# Reading a nanobody's interface with a DUF3055 protein

The starting design is a 118-residue nanobody that sits against a largely helical surface of a DUF3055 domain-containing protein from Alicyclobacillaceae, using all three CDR loops and part of its framework. Every structure and binding effect described here is predicted by computation, not measured.

Target sequence: MAEGFLLYDETEQTSTRYLGYAGEHGRYDVAIINTGHFFGKRLVISIQNGRSAILNDEDAANIPYLMQAFDIRSEDEAAEFSELLLANL

Starting nanobody: EVQLLESGGGEVQPGGSLRLSCAASGFTFSKYFMHWYRQAPGKQREWVSTIFRSGSTRYAESVKGRFTISRDNAKNTLYLQMSSLRAEDTAVYYCARVDSDDKDTRVWGQGTLVTVKP

A model of the two together, with the target as the first chain:
């Protein structure tokens, strides 16, 4: 059987913005990582549940996408999250 | 039973306009966000636009400035006004609502075909 091998092994220094927001419909604790690896998109991690997505402003405006990507069960929560992301991406 | 029925599709020249409608029944329309999606031949279904309960709107970058989503809660009807149509807008257009029991699914209509001729 063939063994696996590294296809790449890179290190990047990044800025990461941590923010927590208490909205009307929920609480949002996120890390936003500014990285060159995703061609202008940013890595956003929900600290509360560990879900993450690589997204830009278009993705952040997409309410159904945010619900799926971050396991958000309420459109009101997703709308709040969308607004938070659009103001801080 | 929740039902969504799209209409208004057709054939149009580039630069033309169409207005799509989605008749909703079986639920309290005014309490839901409503969405348009589209699916071009051979491609995955993609999000186009959302209108909130409040009337606030969101658009995919590819349609911003050319498409306008609106709703008439008295008529239980969702609209998509499309203008400056391009060949790449050719697709089956679907209206959608989140499934109240399962956020991972959507309630979909049957779709209406929009063809923009070269």
């Amino acid at each position: 059987m063939a063994e696996g091998f590294l296809l790449y092994d890179e290190t990047e220094q990044t800025s990461t913005r941590y923010l927590g927001y208490a909205g009307e419909h929920g609480r949002y604790d996120v890390a936003i990582i500014n990285t060159g690896h995703f061609f202008g998109k940013r890595l956003v991690i929900s600290i509360q549940n560990g879900r993450s997505a690589i997204l830009n402003d278009e993705d952040a405006a997409n309410i159904p996408y945010l619900m799926q990507a971050f396991d958000i069960r309420s459109e009101d929560e997703a709308a709040e999250f969308s607004e938070l992301l659009l103001a801080n991406l | 039973e929740v039902q969504l029925l799209e209409s208004g599709g057709g054939e149009v020249q580039p630069g033309g306009s169409l207005r799509l409608s989605c008749a909703a029944s079986g639920f309290t329309f005014s309490k839901y966000f409503m969405h348009w999606y589209r699916q071009a031949p051979g491609k995955q279904r993609e999000w186009v636009s959302t209108i909130f309960r409040s009337g606030s709107t969101r658009y995919a970058e590819s349609v911003k400035g050319r498409f306008t989503i609106s709703r008439d809660n008295a008529k239980n009807t969702l609209y998509l006004q499309m203008s400056s149509l391009r060949a790449e807008d050719t697709a089956v257009y679907y209206c959608a609502r989140v499934d109240s029991d399962d956020k991972d699914t959507r309630v979909w209509g049957q779709g209406t075909l929009v063809t923009v001729k070269p």

Numbering runs sequentially along each chain, not by an antibody scheme. In CDR1, F33 lies against target I63, E75 and A79, while H35 touches target P64 and hydrogen-bonds to E75. Framework residues Y37 and W47 also meet that proline. CDR2 contributes F52, R53 and R58, and in CDR3, K103 reaches target D71, I72 and R73.

Each round mutates the template, meaning the best design so far, and is judged against it.

## Around the three loops

What happens when CDR3 takes the mutation R106F?

The variant is predicted to bind more tightly and becomes the template. The arginine only grazes target P64, whereas the phenylalanine packs against it. Aromatic rings pair well with proline rings, which probably explains the gain.

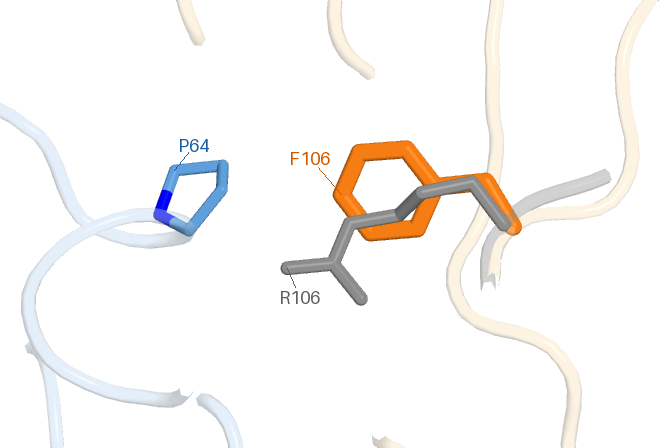
R106F beside target P64, with the old side chain gray, the new one orange and the target's residues blue. The close-ups each come from a single predicted structure, whose polar contacts are dashed; the text counts only contacts that most of the models share.

How does F33V+R58K+V98A, one mutation in each loop, fare?

It underperforms badly in silico and is dropped. In the template, F33 covers target I63, E75 and A79, R58 rests on target A61, and V98 meets target E75. The variant cannot be placed reliably. All three side chains shrink, so lost packing is plausible, but no single mutation can be blamed.

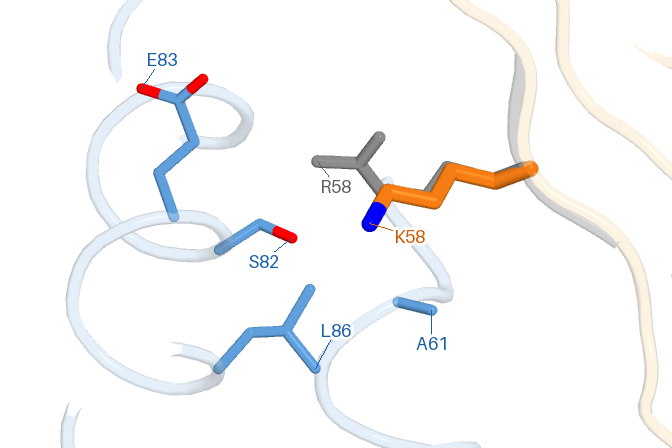
R58K, overlaid on the earlier design's pose, with target A61, S82, E83 and L86.

What does R53L do in CDR2?

The calculation strongly disfavors it, and the template stays. R53 forms a salt bridge with target D76, and with leucine no dependable pose emerges. A hydrophobic side chain may be a poor neighbor for a carboxylate that needs water or polar partners.

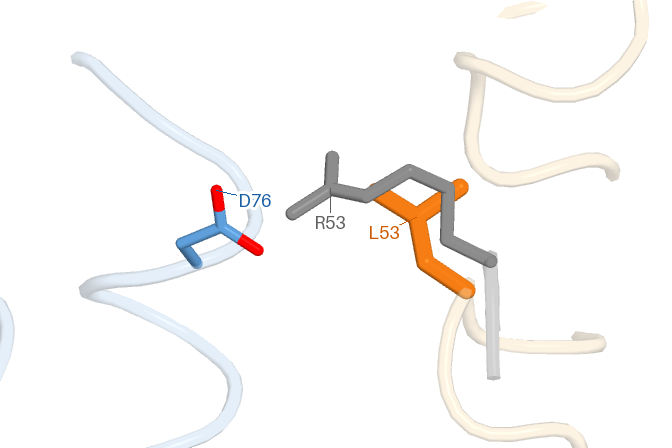
R53L near target D76, laid onto the earlier design's pose.

What comes of K31S+R53K+R58Y?

This combination is predicted to bind far more weakly and is set aside. Beforehand, binder K31 has no lasting contact, R53 pairs with target D76, and R58 touches target A61. Afterward the binding geometry is uncertain, so the contacts cannot show which mutation matters.

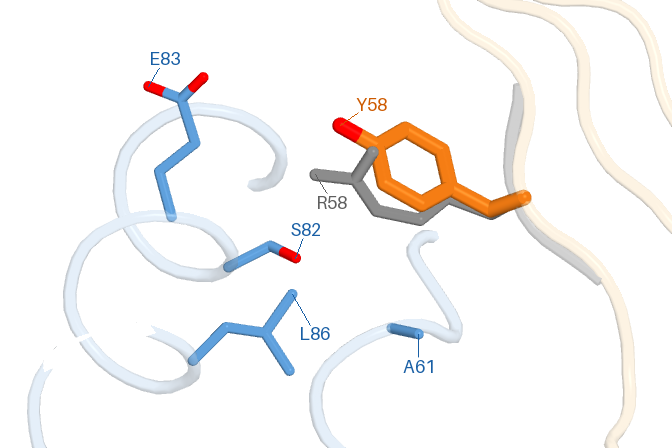
R58Y, superimposed on the earlier design's pose, with target A61, S82, E83 and L86.

Does K103Y in CDR3 make a difference?

Predicted binding is essentially unchanged, so the template keeps K103. The lysine here leans on R73, in a target loop. Tyrosine retains that contact, adds target I72 and hydrogen-bonds to target D71, showing that extra contacts need not improve a design.

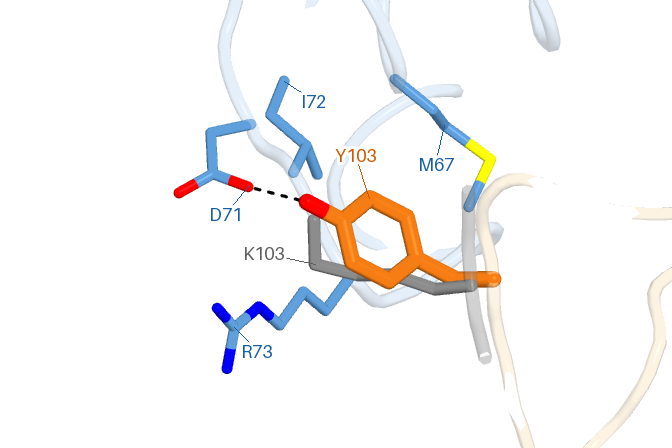
K103Y with target M67, D71, I72 and R73.

## CDR1 and CDR2 against the helices

What is the effect of H35N in CDR1?

It is heavily disfavored by the calculation, and H35 stays. Histidine both packs against target P64 and hydrogen-bonds to target E75, while the asparagine variant finds no convincing placement. Asparagine can form hydrogen bonds too, but may be too small to do both jobs.

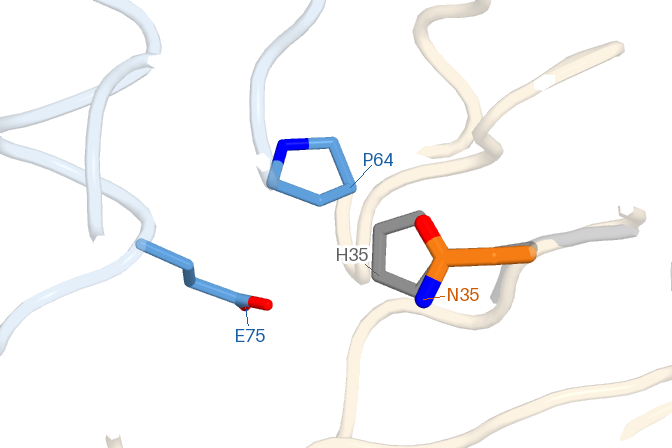
H35N with target P64 and E75.

How does the interface respond to F33P?

Predicted binding becomes much weaker, so the mutation is discarded. Phenylalanine spans target I63, E75 and A79, and the proline variant has no trustworthy pose. Proline offers far less surface and also constrains the backbone, and either could matter.

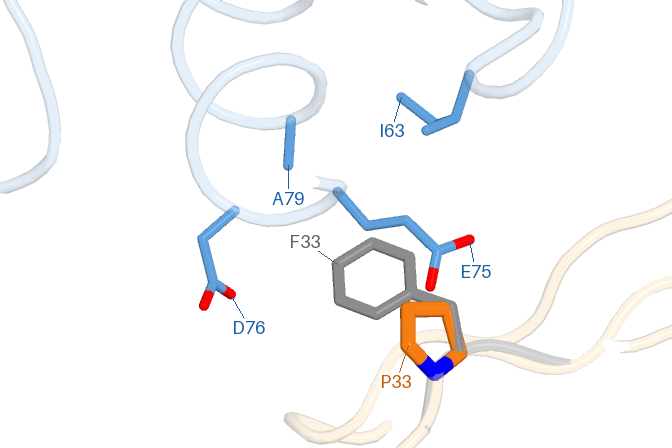
F33P, laid onto the earlier design's pose, with target I63, E75, D76 and A79.

And what of F52L in CDR2?

It outperforms the template in silico and is carried forward alongside R106F. Phenylalanine contacts target I63 and A79, while leucine here contacts only I63. The smaller hydrophobic side chain may fit more comfortably against the helices, though the contacts alone do not explain the gain.

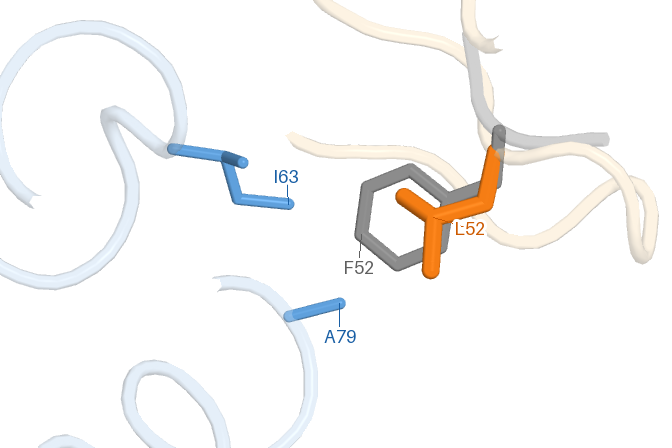
F52L with target I63 and A79.

What follows from H35K?

The variant underperforms by a wide margin in silico and is not kept. Lysine could in principle pair with target E75, but no reliable pose replaces histidine's hold on E75 and P64. Together with H35N, this suggests that the site needs the ring's shape as well as a hydrogen-bonding group.

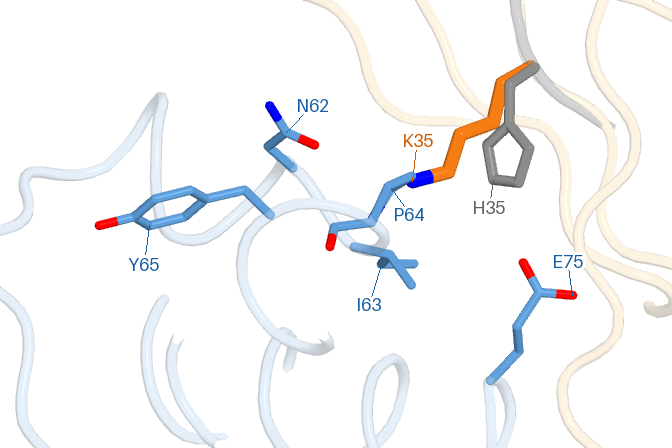
H35K, overlaid on the earlier design's pose, with target N62, I63, P64, Y65 and E75.

How does F33V do on its own?

It is predicted to bind much more weakly, and F33 remains. Valine still touches target E75 but loses I63 and A79. Hydrophobic character alone seems insufficient without the reach of the phenyl ring.

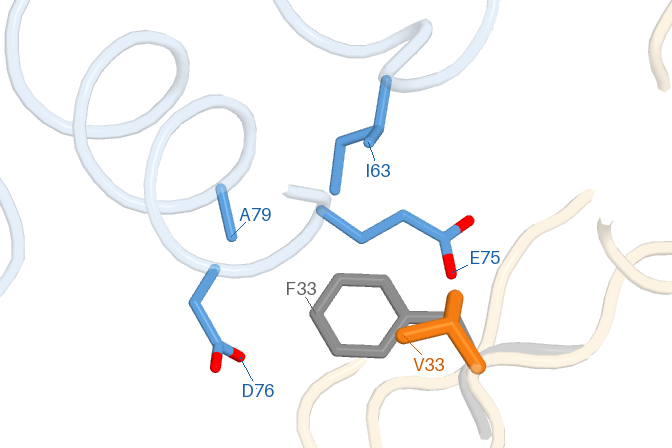
F33V with target I63, E75, D76 and A79.

What if R53E reverses the charge in CDR2?

The calculation rates it about level with the template, which is retained. The salt bridge to target D76 gives way to two negative charges close together, so the contacts do not explain this tolerance. The bridge appears dispensable. The earlier loss with leucine may instead reflect a need for polarity, although that round used a template still carrying F52.

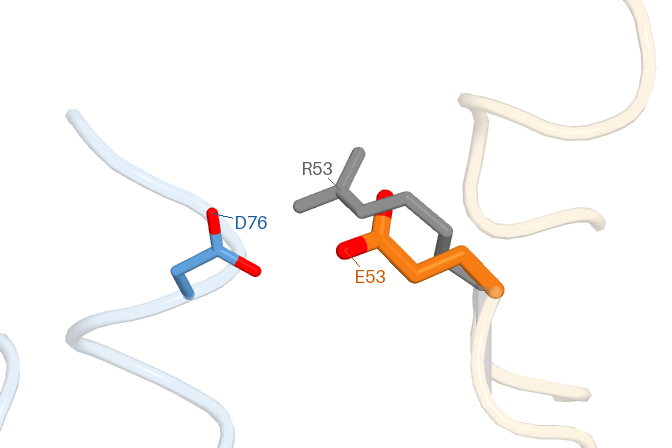
R53E beside target D76.

What if R53K preserves the charge?

Predicted binding is again about the same, and R53 stays. Lysine takes over the salt bridge to target D76. With arginine, lysine and glutamate performing alike, a flexible, water-compatible side chain seems to matter more than the sign of its charge.

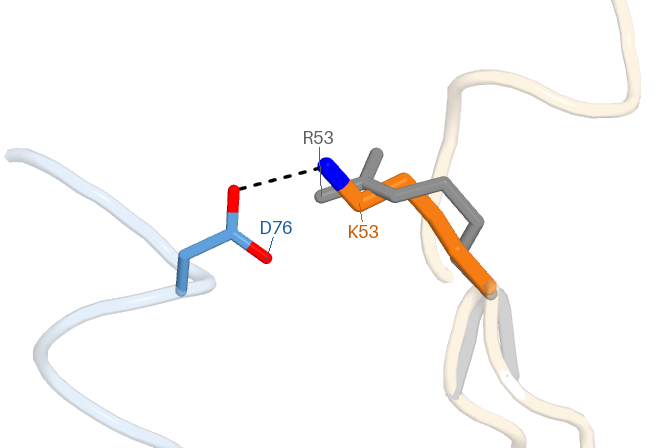
R53K beside target D76.

How does F33P behave now that the template carries L52?

It is once more strongly disfavored by the calculation and left behind. F33 still lies across target I63, E75 and A79 in this template, and the proline variant again cannot be positioned with confidence. The change in CDR2 apparently does not relieve the need for this ring.

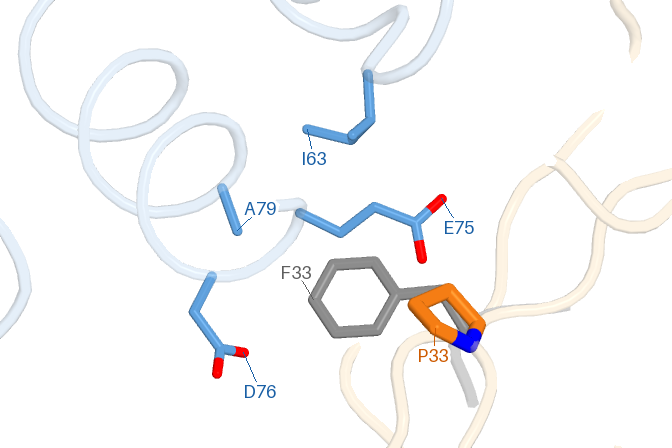
F33P with target I63, E75, D76 and A79.

Where does T50L in CDR2 lead?

It leads to far weaker predicted binding, so T50 is kept. Threonine only brushes target I63 and P64, and the leucine variant has no well-defined pose. One reading is that there is no room for a larger side chain, since a light contact need not mean an empty pocket.

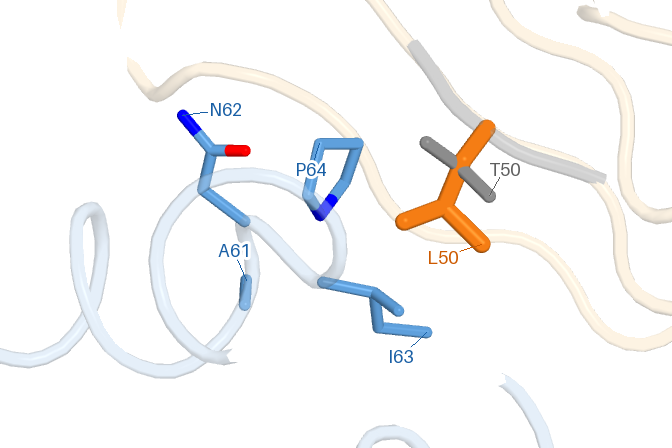
T50L, superimposed on the earlier design's pose, with target A61, N62, I63 and P64.

## CDR3 and the neighboring loops

What does H35N+Y59L+K103H produce?

The variant greatly underperforms in silico, and none of it is adopted. N35 loses the hydrogen bond to target E75 and scarcely reaches P64. Binder position 59 makes no steady contact either way, while H103 keeps target R73 and adds M67.

Elsewhere, binder F33 trades target A79 for P64 and M67, binder T50 settles against target I63, and binder V98 leaves target E75. H35N is the likeliest cause, given its earlier result alone, but the other mutations may contribute.

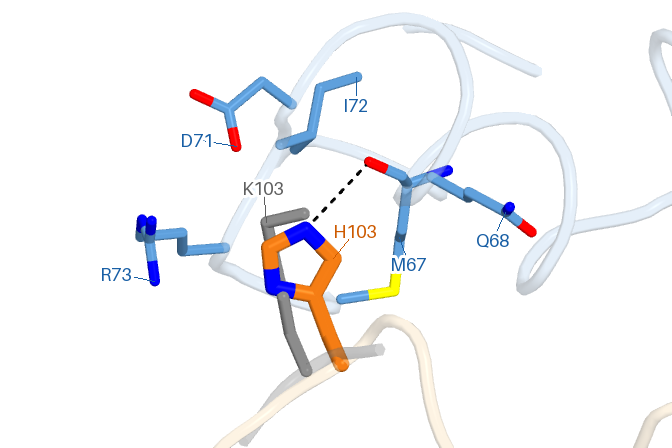
K103H with target M67, Q68, D71, I72 and R73.

How does V98L+K103P+F106Y, all within CDR3, compare?

It is favored by the calculation and becomes the template. Each position keeps its partner: L98 meets target E75, P103 meets target R73, and Y106 meets target P64. Meanwhile binder F33 loses target I63, and binder E61 loses a backbone hydrogen bond to target E58.

These contacts do not account for the improvement. Leucine might fill space better, or proline might steady the loop, but no mutation can be credited individually.

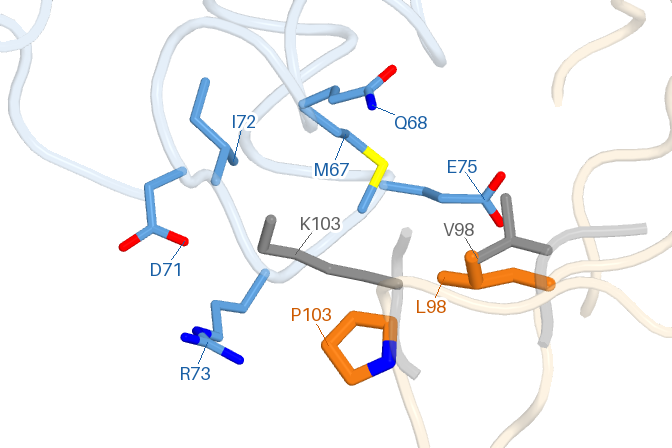
K103P and V98L with target M67, Q68, D71, I72, R73 and E75.

What does F33V do alongside this altered CDR3?

It is predicted to bind far more weakly, leaving the template unchanged. F33 now rests on target E75 and A79, and the valine variant yields no credible placement. The ring therefore seems important even without its contact to target I63.

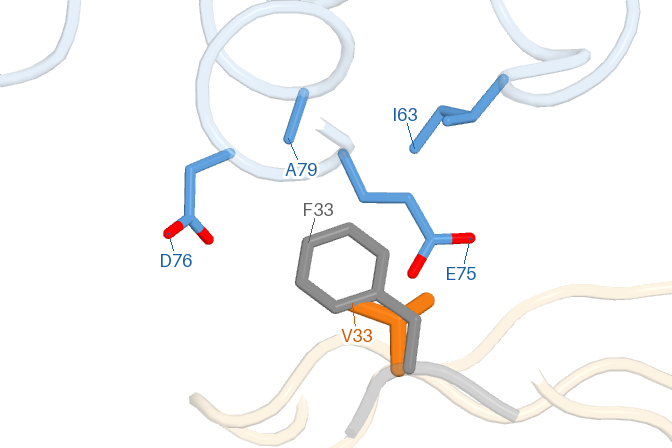
F33V with target I63, E75, D76 and A79.

## The interface as a whole

The best design is the start with F52L+V98L+K103P+R106Y, position 106 having passed through phenylalanine. It is predicted to bind far more tightly than the start, and its interface is modelled with confidence.

Final nanobody: EVQLLESGGGEVQPGGSLRLSCAASGFTFSKYFMHWYRQAPGKQREWVSTILRSGSTRYAESVKGRFTISRDNAKNTLYLQMSSLRAEDTAVYYCARLDSDDPDTYVWGQGTLVTVKP

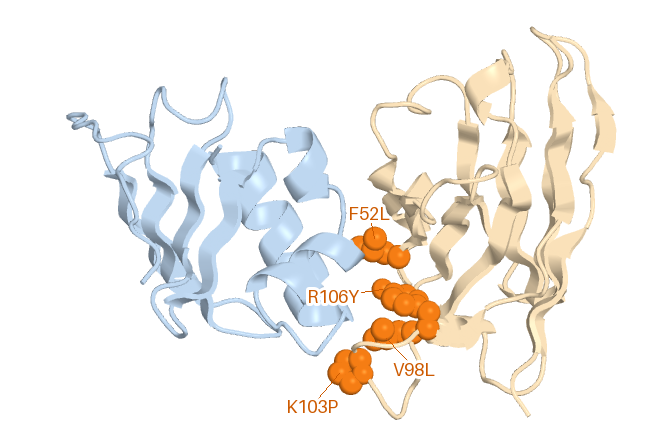
The final complex, with the target pale blue, the binder pale orange and side chains that differ from the start as orange spheres.

The predictions favor a binder that surrounds target P64 with rings: H35, Y37, W47 and an aromatic residue at 106, although the two framework positions were never varied. H35 also hydrogen-bonds to target E75, while F33 supplies a broad surface against E75 and A79.

In CDR2, leucine is preferred to phenylalanine at 52, where it touches target I63 and A79 in the final model. Position 53 accepts either charge. R58 lies against target A61 and L86 and hydrogen-bonds to S82, but was never changed alone. In CDR3, L98, P103 and Y106 are favored as a set, and position 103 appears tolerant of varied side chains beside target R73.

The predictions argue against valine or proline at binder position 33, asparagine or lysine at 35, and leucine at 50 or 53. Above all, they favor keeping F33 and H35 intact while adjusting the packing around them.